# Fitting a minibinder to a DUF3850 protein

A phenylalanine sits on one strand of this target's binding site, with isoleucines, charged side chains and loops around it. The target is a DUF3850 domain-containing protein from Flavobacteriales, and the sequence may represent just one domain.

Target sequence: MRVHELKVKQPFYDDLYFQKKSFEVRLNDRNYKKGDILHLKEFPKENFEKQTGLFREVIYILEGGEYGIKKDYVVLGLKKIEIK

The starting minibinder has 94 residues: GPYTFSKEEAEELLIILAILIKMLDEDSDDAIQDAADTYNKLAFDAVDQLDSDGKAVLDMIAEALEDAKSGKISKDELKDKLRALIRLVKAGIQ

Computed backbone of the complex, before any changes:
């Protein structure tokens, strides 16, 4: 399991925060796997490095090459981390 | 005295603790070091948003990680300590 830090611009950061958006479309340069964690940080943002950000678990991976999605991209399906 | 946390502080701490436990569940010789490296980054991002009780929890996580890195406690003992901190944080939510 890996934690991937990613920059997210507005309005997508707020859409993820409020759970209006539960996916990410990314260049597949990180070898994403189910169970990995995305650490999503708003960018640009003052004091970018110090923000808490959002954490989401990768629960689904759609590889590109279909539906008009470029071959070198992935769609990552996300959920909030459950704290038991 | 009891530790207390706002809902926002508790969520930050509980997410950090949950991520560290998930990393320690990996069957890897490097799991403790990877968890410690991840902790340092997550704590750096979070610390200025925490009150003194929240910072104390971060310090307790750091101490447990250092104890595991030095071999003073096992990986299973480390996970048990982190689970105890989850209970402490949950009990203090205001």

Every structure and binding outcome here is a computed prediction, not a measurement. Each candidate makes one or more swaps in the binder and is compared with the parent sequence, the best design up to that point.

## Along the binder's first two helices

True or false: with Thr38Arg, the binder is predicted to hold the target less well than the parent sequence does. True, it is predicted to bind less well. Thr38, on helix 2, only grazes target Val3. With arginine the model cannot place the binder reliably, so the new contacts are unknown. A long, charged side chain may fit poorly beside this small hydrophobic residue.

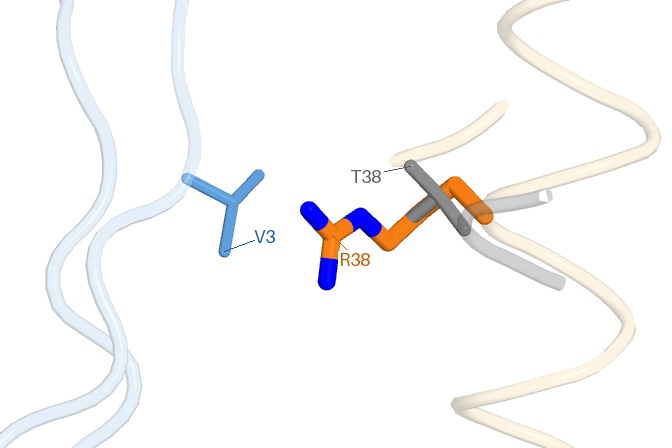
Thr38Arg beside target Val3, with the old side chain in gray, the new one in orange and target residues in blue. Throughout, dashed lines are the polar contacts of just the one model drawn; some don't hold up in repeat predictions, and the text doesn't count them.

Do Asp48Met and Gln49Asn, both on helix 2, make the association less stable? No, predicted stability is about the same. Asn49 keeps glutamine's hydrogen bond to the backbone of target Lys50, while Met48 gives up aspartate's salt bridge to that lysine. Binder Phe44 also loses touch with Lys50, and binder Glu12 loses its hydrogen bond to target Thr52. The contacts do not explain why these losses cost so little. The parent sequence stays.

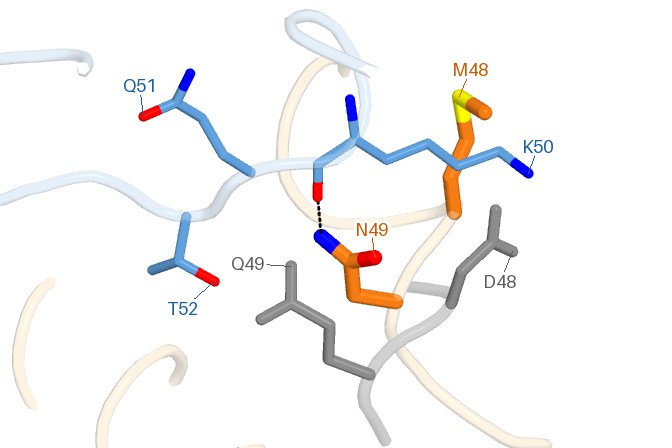
Gln49Asn and Asp48Met with target Lys50, Gln51 and Thr52.

Is the candidate with Leu14Ile and Met23Leu a stronger binder than the parent sequence? No, it is predicted to be weaker. On helix 1, Leu14 rests against target Ile83 and Met23 against target Met1; after the swaps, no dependable complex emerges. Both replacements remain hydrophobic but branch differently, so shape may matter, though either could be responsible.

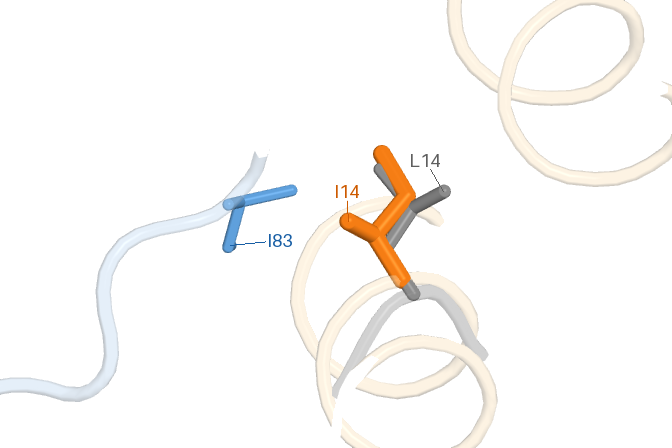
Leu14Ile beside target Ile83.

How do Thr38Met and Asp45Tyr affect the bound state? It is predicted to be destabilised, and the binder's placement becomes uncertain. Asp45, on helix 2, forms a salt bridge with target Lys41, although it also lies near the like charge of target Glu5. Tyrosine would remove both the attraction and the repulsion while adding bulk. Position 38 grows again too, so the cause cannot be pinned on one swap.

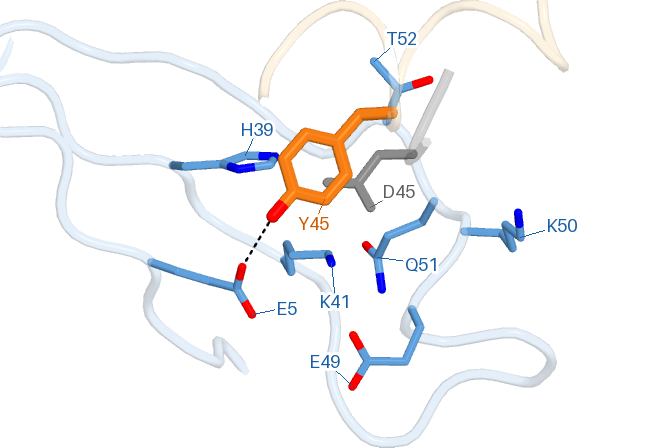
Asp45Tyr among target Glu5, His39, Lys41 and the loop from Glu49 to Thr52.

Is the candidate with Ala18Leu and Lys22Ile expected to keep, gain or lose binding? It is likely to lose a great deal. On helix 1, Ala18 just brushes target Ile81, while Lys22 lies across target Met1, Gly35 and Ile37. The candidate has no trustworthy bound arrangement. Leucine may crowd a narrow gap, or the shorter, branched isoleucine may be unable to follow lysine's path.

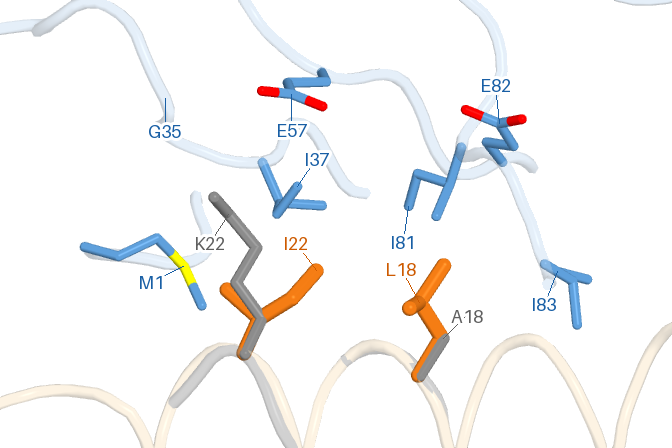
Lys22Ile and Ala18Leu, laid onto the earlier design's pose, near target Met1, Ile37, Glu57 and Ile81.

## The target's Lys50 loop and nearby strands

True or false: with Leu14Met and Gln49His, predicted binding falls below that of the parent sequence. False; it is predicted to improve. Met14 maintains leucine's contact with target Ile83. His49 keeps the hydrogen bond to the backbone of target Lys50, settles against target Gln51 and Thr52, and hydrogen-bonds to Thr52. A compact polar ring plausibly suits this loop, but methionine may contribute as well. Both swaps are carried forward.

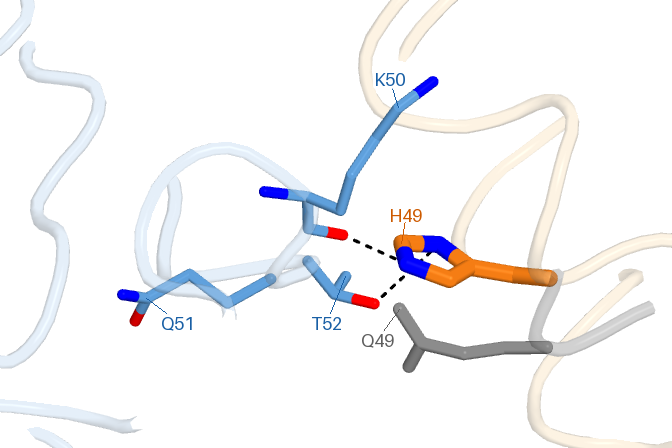
Gln49His with target Lys50, Gln51 and Thr52.

Do Ile19Trp and Thr38Tyr make the association less stable? Yes, it is predicted to be far less stable. Ile19, on helix 1, nestles against target Phe55 and Ile81. With large aromatic rings here and at position 38, the model finds no convincing fit, and crowding is a reasonable guess. Every larger residue tried at 38 has accompanied a predicted loss, although only arginine is tested alone.

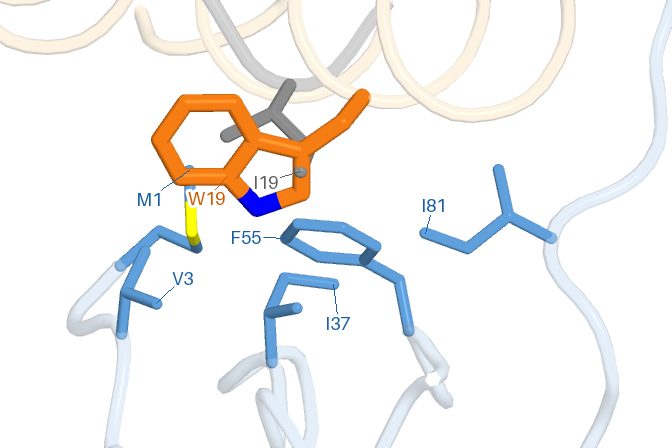
Ile19Trp with target Met1, Val3, Ile37, Phe55 and Ile81.

Is the Lys22Met candidate a stronger binder than the parent sequence? Yes, it is predicted to be stronger. In the parent sequence, Lys22 touches target Met1 and Ile37 and forms a salt bridge with target Glu57. Methionine drops the bridge but keeps the nonpolar contacts, and binder Ile15 now reaches target Ile81. A flexible, unbranched chain seems to fit this surface well enough to do without the charge. Met22 joins the parent sequence.

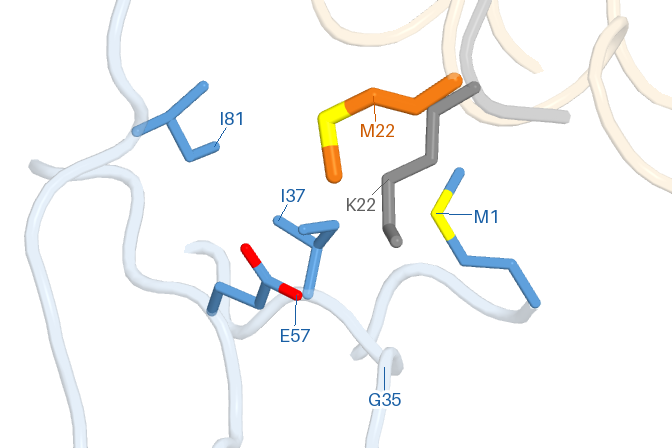
Lys22Met with target Met1, Gly35, Ile37, Glu57 and Ile81.

What is the combined impact of Glu12Pro, Met22Arg, Ala64Val and Lys90Arg on the bound state? It is predicted to be stabilised. Arg22 leaves target Ile37 but still touches target Met1, restores the bridge to target Glu57 and hydrogen-bonds to the backbone of target Glu82. On helix 4, Arg90 bonds to the backbone of target Ile83, which lysine only skims. Pro12, on helix 1, stays against target Thr52 without glutamate's hydrogen bond, and Val64, on helix 3, makes no lasting target contact.

Elsewhere, binder Ile19 gains target Ile37, and binder Leu42 and Asp45 gain target His39, while binder His49 loses Thr52 and binder Ile15 loses Ile81. Arginine's reach and hydrogen-bonding tip may help, but no swap is isolated. All four are kept.

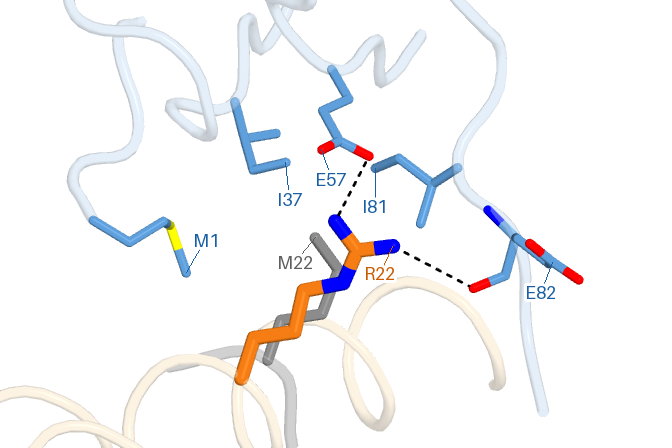
Met22Arg with target Met1, Ile37, Glu57, Ile81 and Glu82.

Should Tyr39Phe and Phe44Gly, on helix 2, keep, gain or lose binding? The candidate is likely to gain binding. Neither residue at binder position 39 touches the target consistently. Gly44 gives up the ring's contact with target Lys50 but retains the backbone hydrogen bond, which needs no side chain. Binder Asp48 loses its bridge to Lys50. These contacts leave the gain unexplained. Both swaps enter the parent sequence.

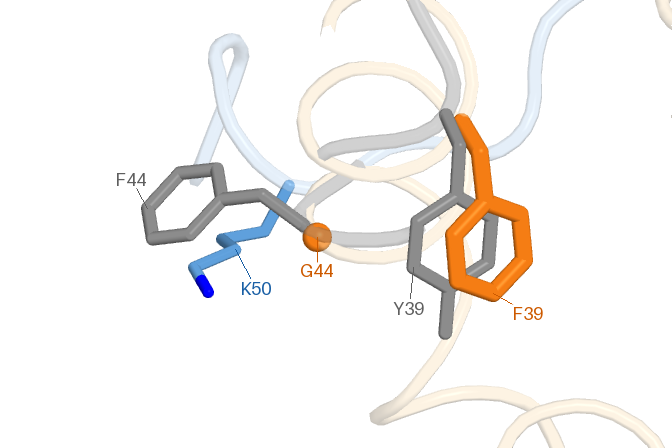
Phe44Gly and Tyr39Phe, with target Lys50.

## Charged neighbours and the target's chain ends

True or false: with Asp48Arg, the binder is expected to hold the target less well. True, predicted binding weakens. Asp48 now makes only glancing contact with target Lys50. Arginine lies against that lysine, bringing positive charges together, and the backbone hydrogen bond from binder Gly44 disappears. Repulsion is a plausible cause, consistent with uncharged methionine being tolerated here earlier.

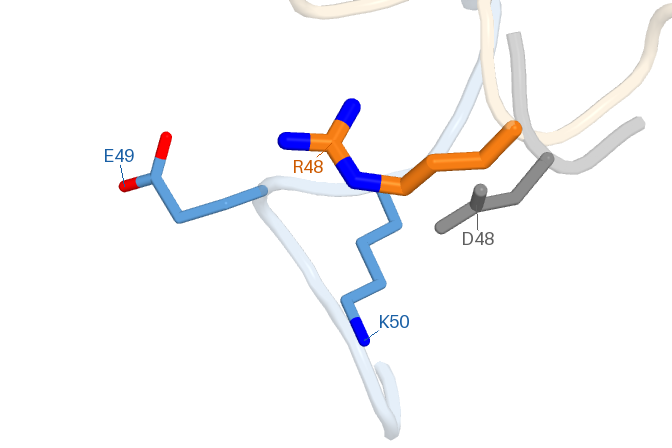
Asp48Arg beside target Glu49 and Lys50.

Do Met23Ser, Glu26Arg, Lys41Glu and Ile86Val make the association less stable? Yes, much less stable in the prediction, with no reliable docking. In the parent sequence, Met23 and the loop residue Glu26 both touch target Met1, and Glu26 hydrogen-bonds to its backbone. Binder Lys41, on helix 2, pairs with target Glu5 despite the nearby target Lys41, and Ile86, on helix 4, meets target Ile83. The swaps shrink two hydrophobic side chains and reverse two charges, and any of these changes could hurt.

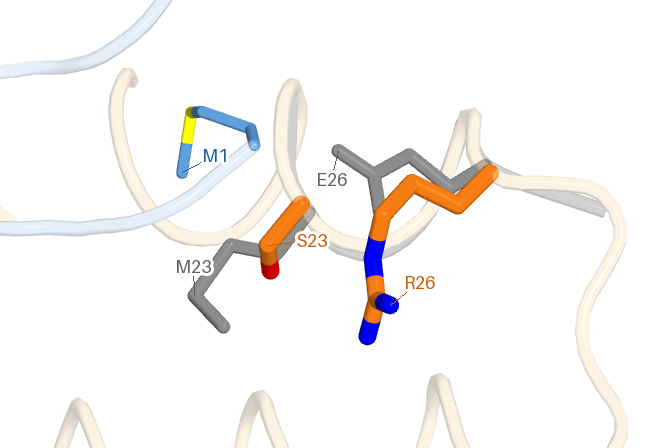
Glu26Arg and Met23Ser beside target Met1.

Is the His49Tyr candidate a stronger binder than the parent sequence? No, it is modelled as weaker. Tyrosine preserves the hydrogen bond to the backbone of target Lys50 and adds contact with Lys50 and target Gln51, but binder Asp45 loses its close packing with target Lys41. The larger ring may nudge helix 2 out of position, so extra contact at one spot need not help overall.

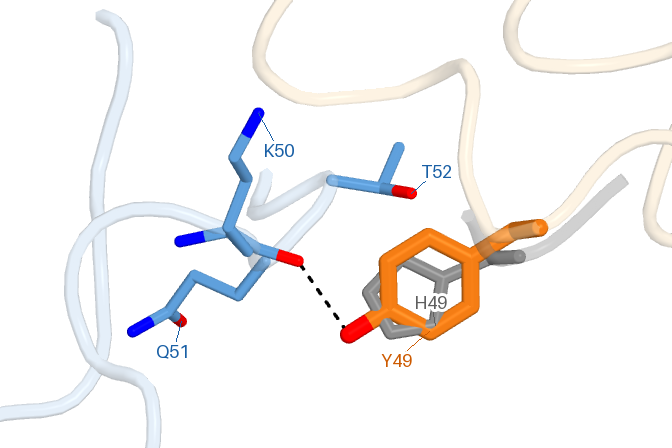
His49Tyr with target Lys50, Gln51 and Thr52.

How would you characterise the effect of Met14Gln, Ile32Val, Gly44Asp and Arg90Lys on the bound state? It is predicted to be destabilised. Asp44 keeps the backbone hydrogen bond to target Lys50 and adds a salt bridge. However, Lys90 loses arginine's bond to the backbone of target Ile83, and Gln14 puts a polar group against that hydrophobic residue. Position 32, on helix 2, has no regular target contact before or after. The changes around Ile83 may outweigh the new bridge, whose own value is unknown.

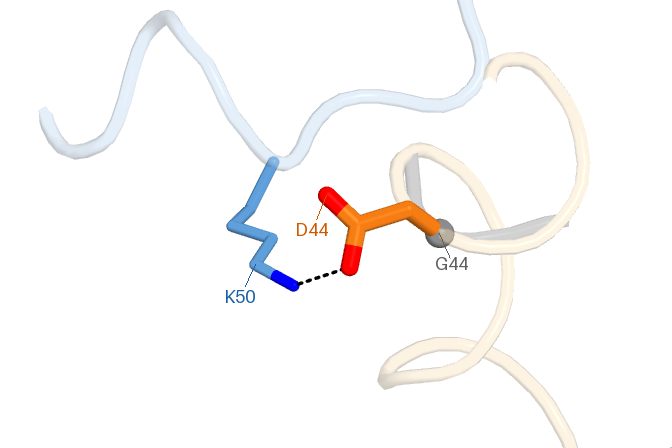
Gly44Asp beside target Lys50.

Would Met14Glu with Arg90Gln be expected to keep, gain or lose binding? A loss is likely. Glu14 still touches target Ile83, but sets a charge against a nonpolar side chain. Gln90 hardly reaches Ile83 and lacks arginine's hydrogen bond, while binder Asp45 loses packing with target His39 and Lys41. This again suggests that the Ile83 region suits methionine and arginine, without separating their contributions.

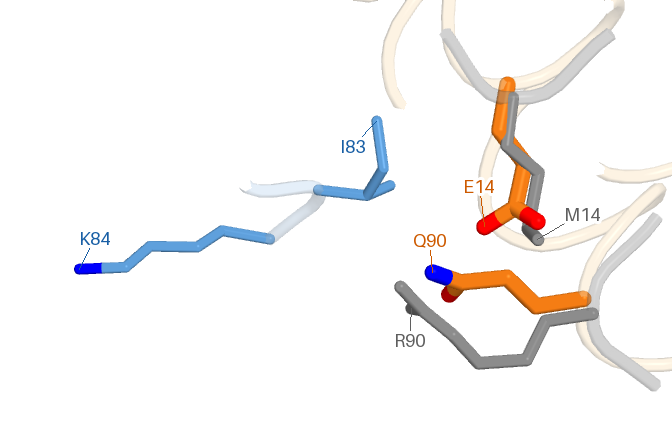
Arg90Gln and Met14Glu near target Ile83 and Lys84.

## Around target Phe55

True or false: with Met14Leu, Leu42Tyr, Ala43Gly and Val64Ala, predicted binding is poorer than for the parent sequence. True, and by a wide margin. Leu42, on helix 2, touches target His39 and Phe55; tyrosine keeps His39 but trades Phe55 for target Val3. Binder Ile19 loses target Ile81, and binder Lys41 loses its bridge to target Glu5. Leu14 still meets target Ile83, which binder Arg90 now leans on too. Positions 43 and 64 remain without stable target contacts. Tyrosine may disturb the central packing, though glycine could also loosen helix 2.

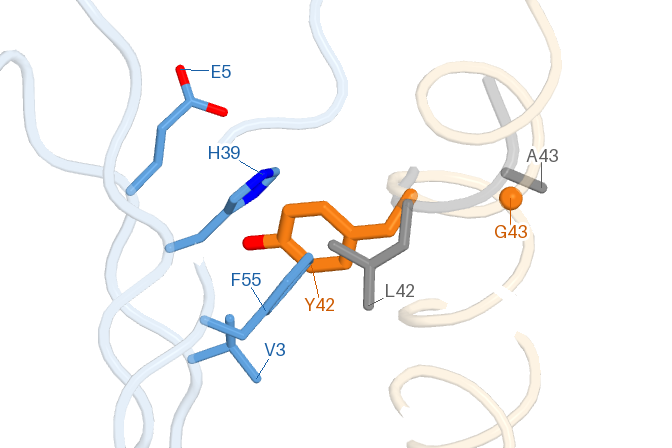
Leu42Tyr and Ala43Gly with target Val3, Glu5, His39 and Phe55.

Does Ile19Met make the association less stable? Yes, predicted stability drops sharply. Methionine touches target Ile37, Phe55 and Ile81, as isoleucine does, and also reaches target Val3, while binder Asp45 loses target His39. The contacts alone do not account for so large a drop. Isoleucine's compact, branched shape may fill this spot better than a longer chain, which would also fit the tryptophan result.

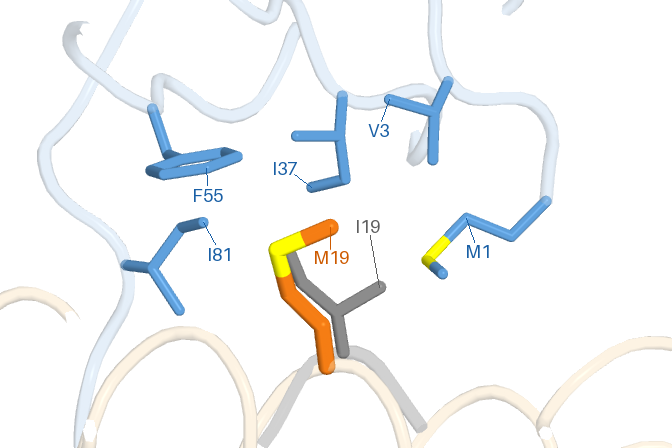
Ile19Met with target Met1, Val3, Ile37, Phe55 and Ile81.

## The whole interface

The best design carries Glu12Pro, Leu14Met, Lys22Arg, Tyr39Phe, Phe44Gly, Gln49His, Ala64Val and Lys90Arg. It is predicted to bind far better than the starting design, and its interface is modelled with confidence.

Final sequence: GPYTFSKEEAEPLMIILAILIRMLDEDSDDAIQDAADTFNKLAGDAVDHLDSDGKAVLDMIAEVLEDAKSGKISKDELKDKLRALIRLVRAGIQ

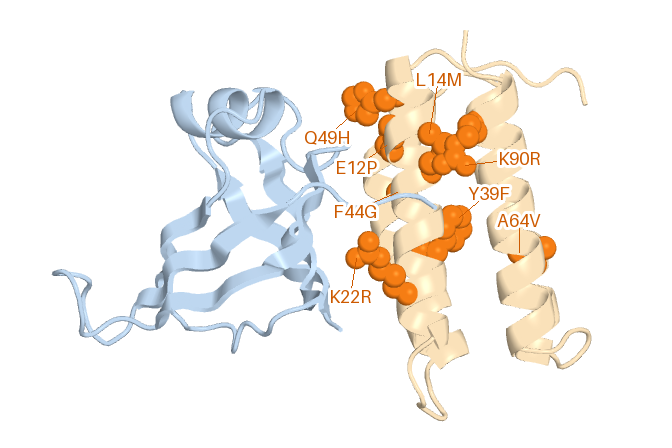
The final complex, with the target in pale blue, the binder in pale orange and side chains that differ from the start as orange spheres.

The predictions favor an aliphatic centre, with binder Ile15, Ile19 and Leu42 covering target Phe55, and Ile19 also meeting target Ile37 and Ile81. Isoleucine at 19 is the clearest preference. Around target Ile83, they favor hydrophobic Met14 and Ile86, with Arg90 reaching the backbone. Position 22 suits a long, flexible side chain, and arginine there can engage both target Glu57 and the backbone of target Glu82.

At the edges, the favored design keeps binder Met23 and Glu26 against target Met1. It pairs binder Glu11 with target Lys80, binder Lys41 with target Glu5, and binder Asp45 with target Lys41, although none of these is tested alone. Target Lys50 is held by hydrogen bonds from the backbone of binder Gly44 and from a modestly sized polar residue, His49.

The predictions argue against longer side chains at binder positions 19 and 38, a positive charge at 48 and tyrosine at 49. Less certainly, because other swaps accompany them, they disfavor polar residues at 14, shorter ones at 90 and tyrosine at 42 or 45.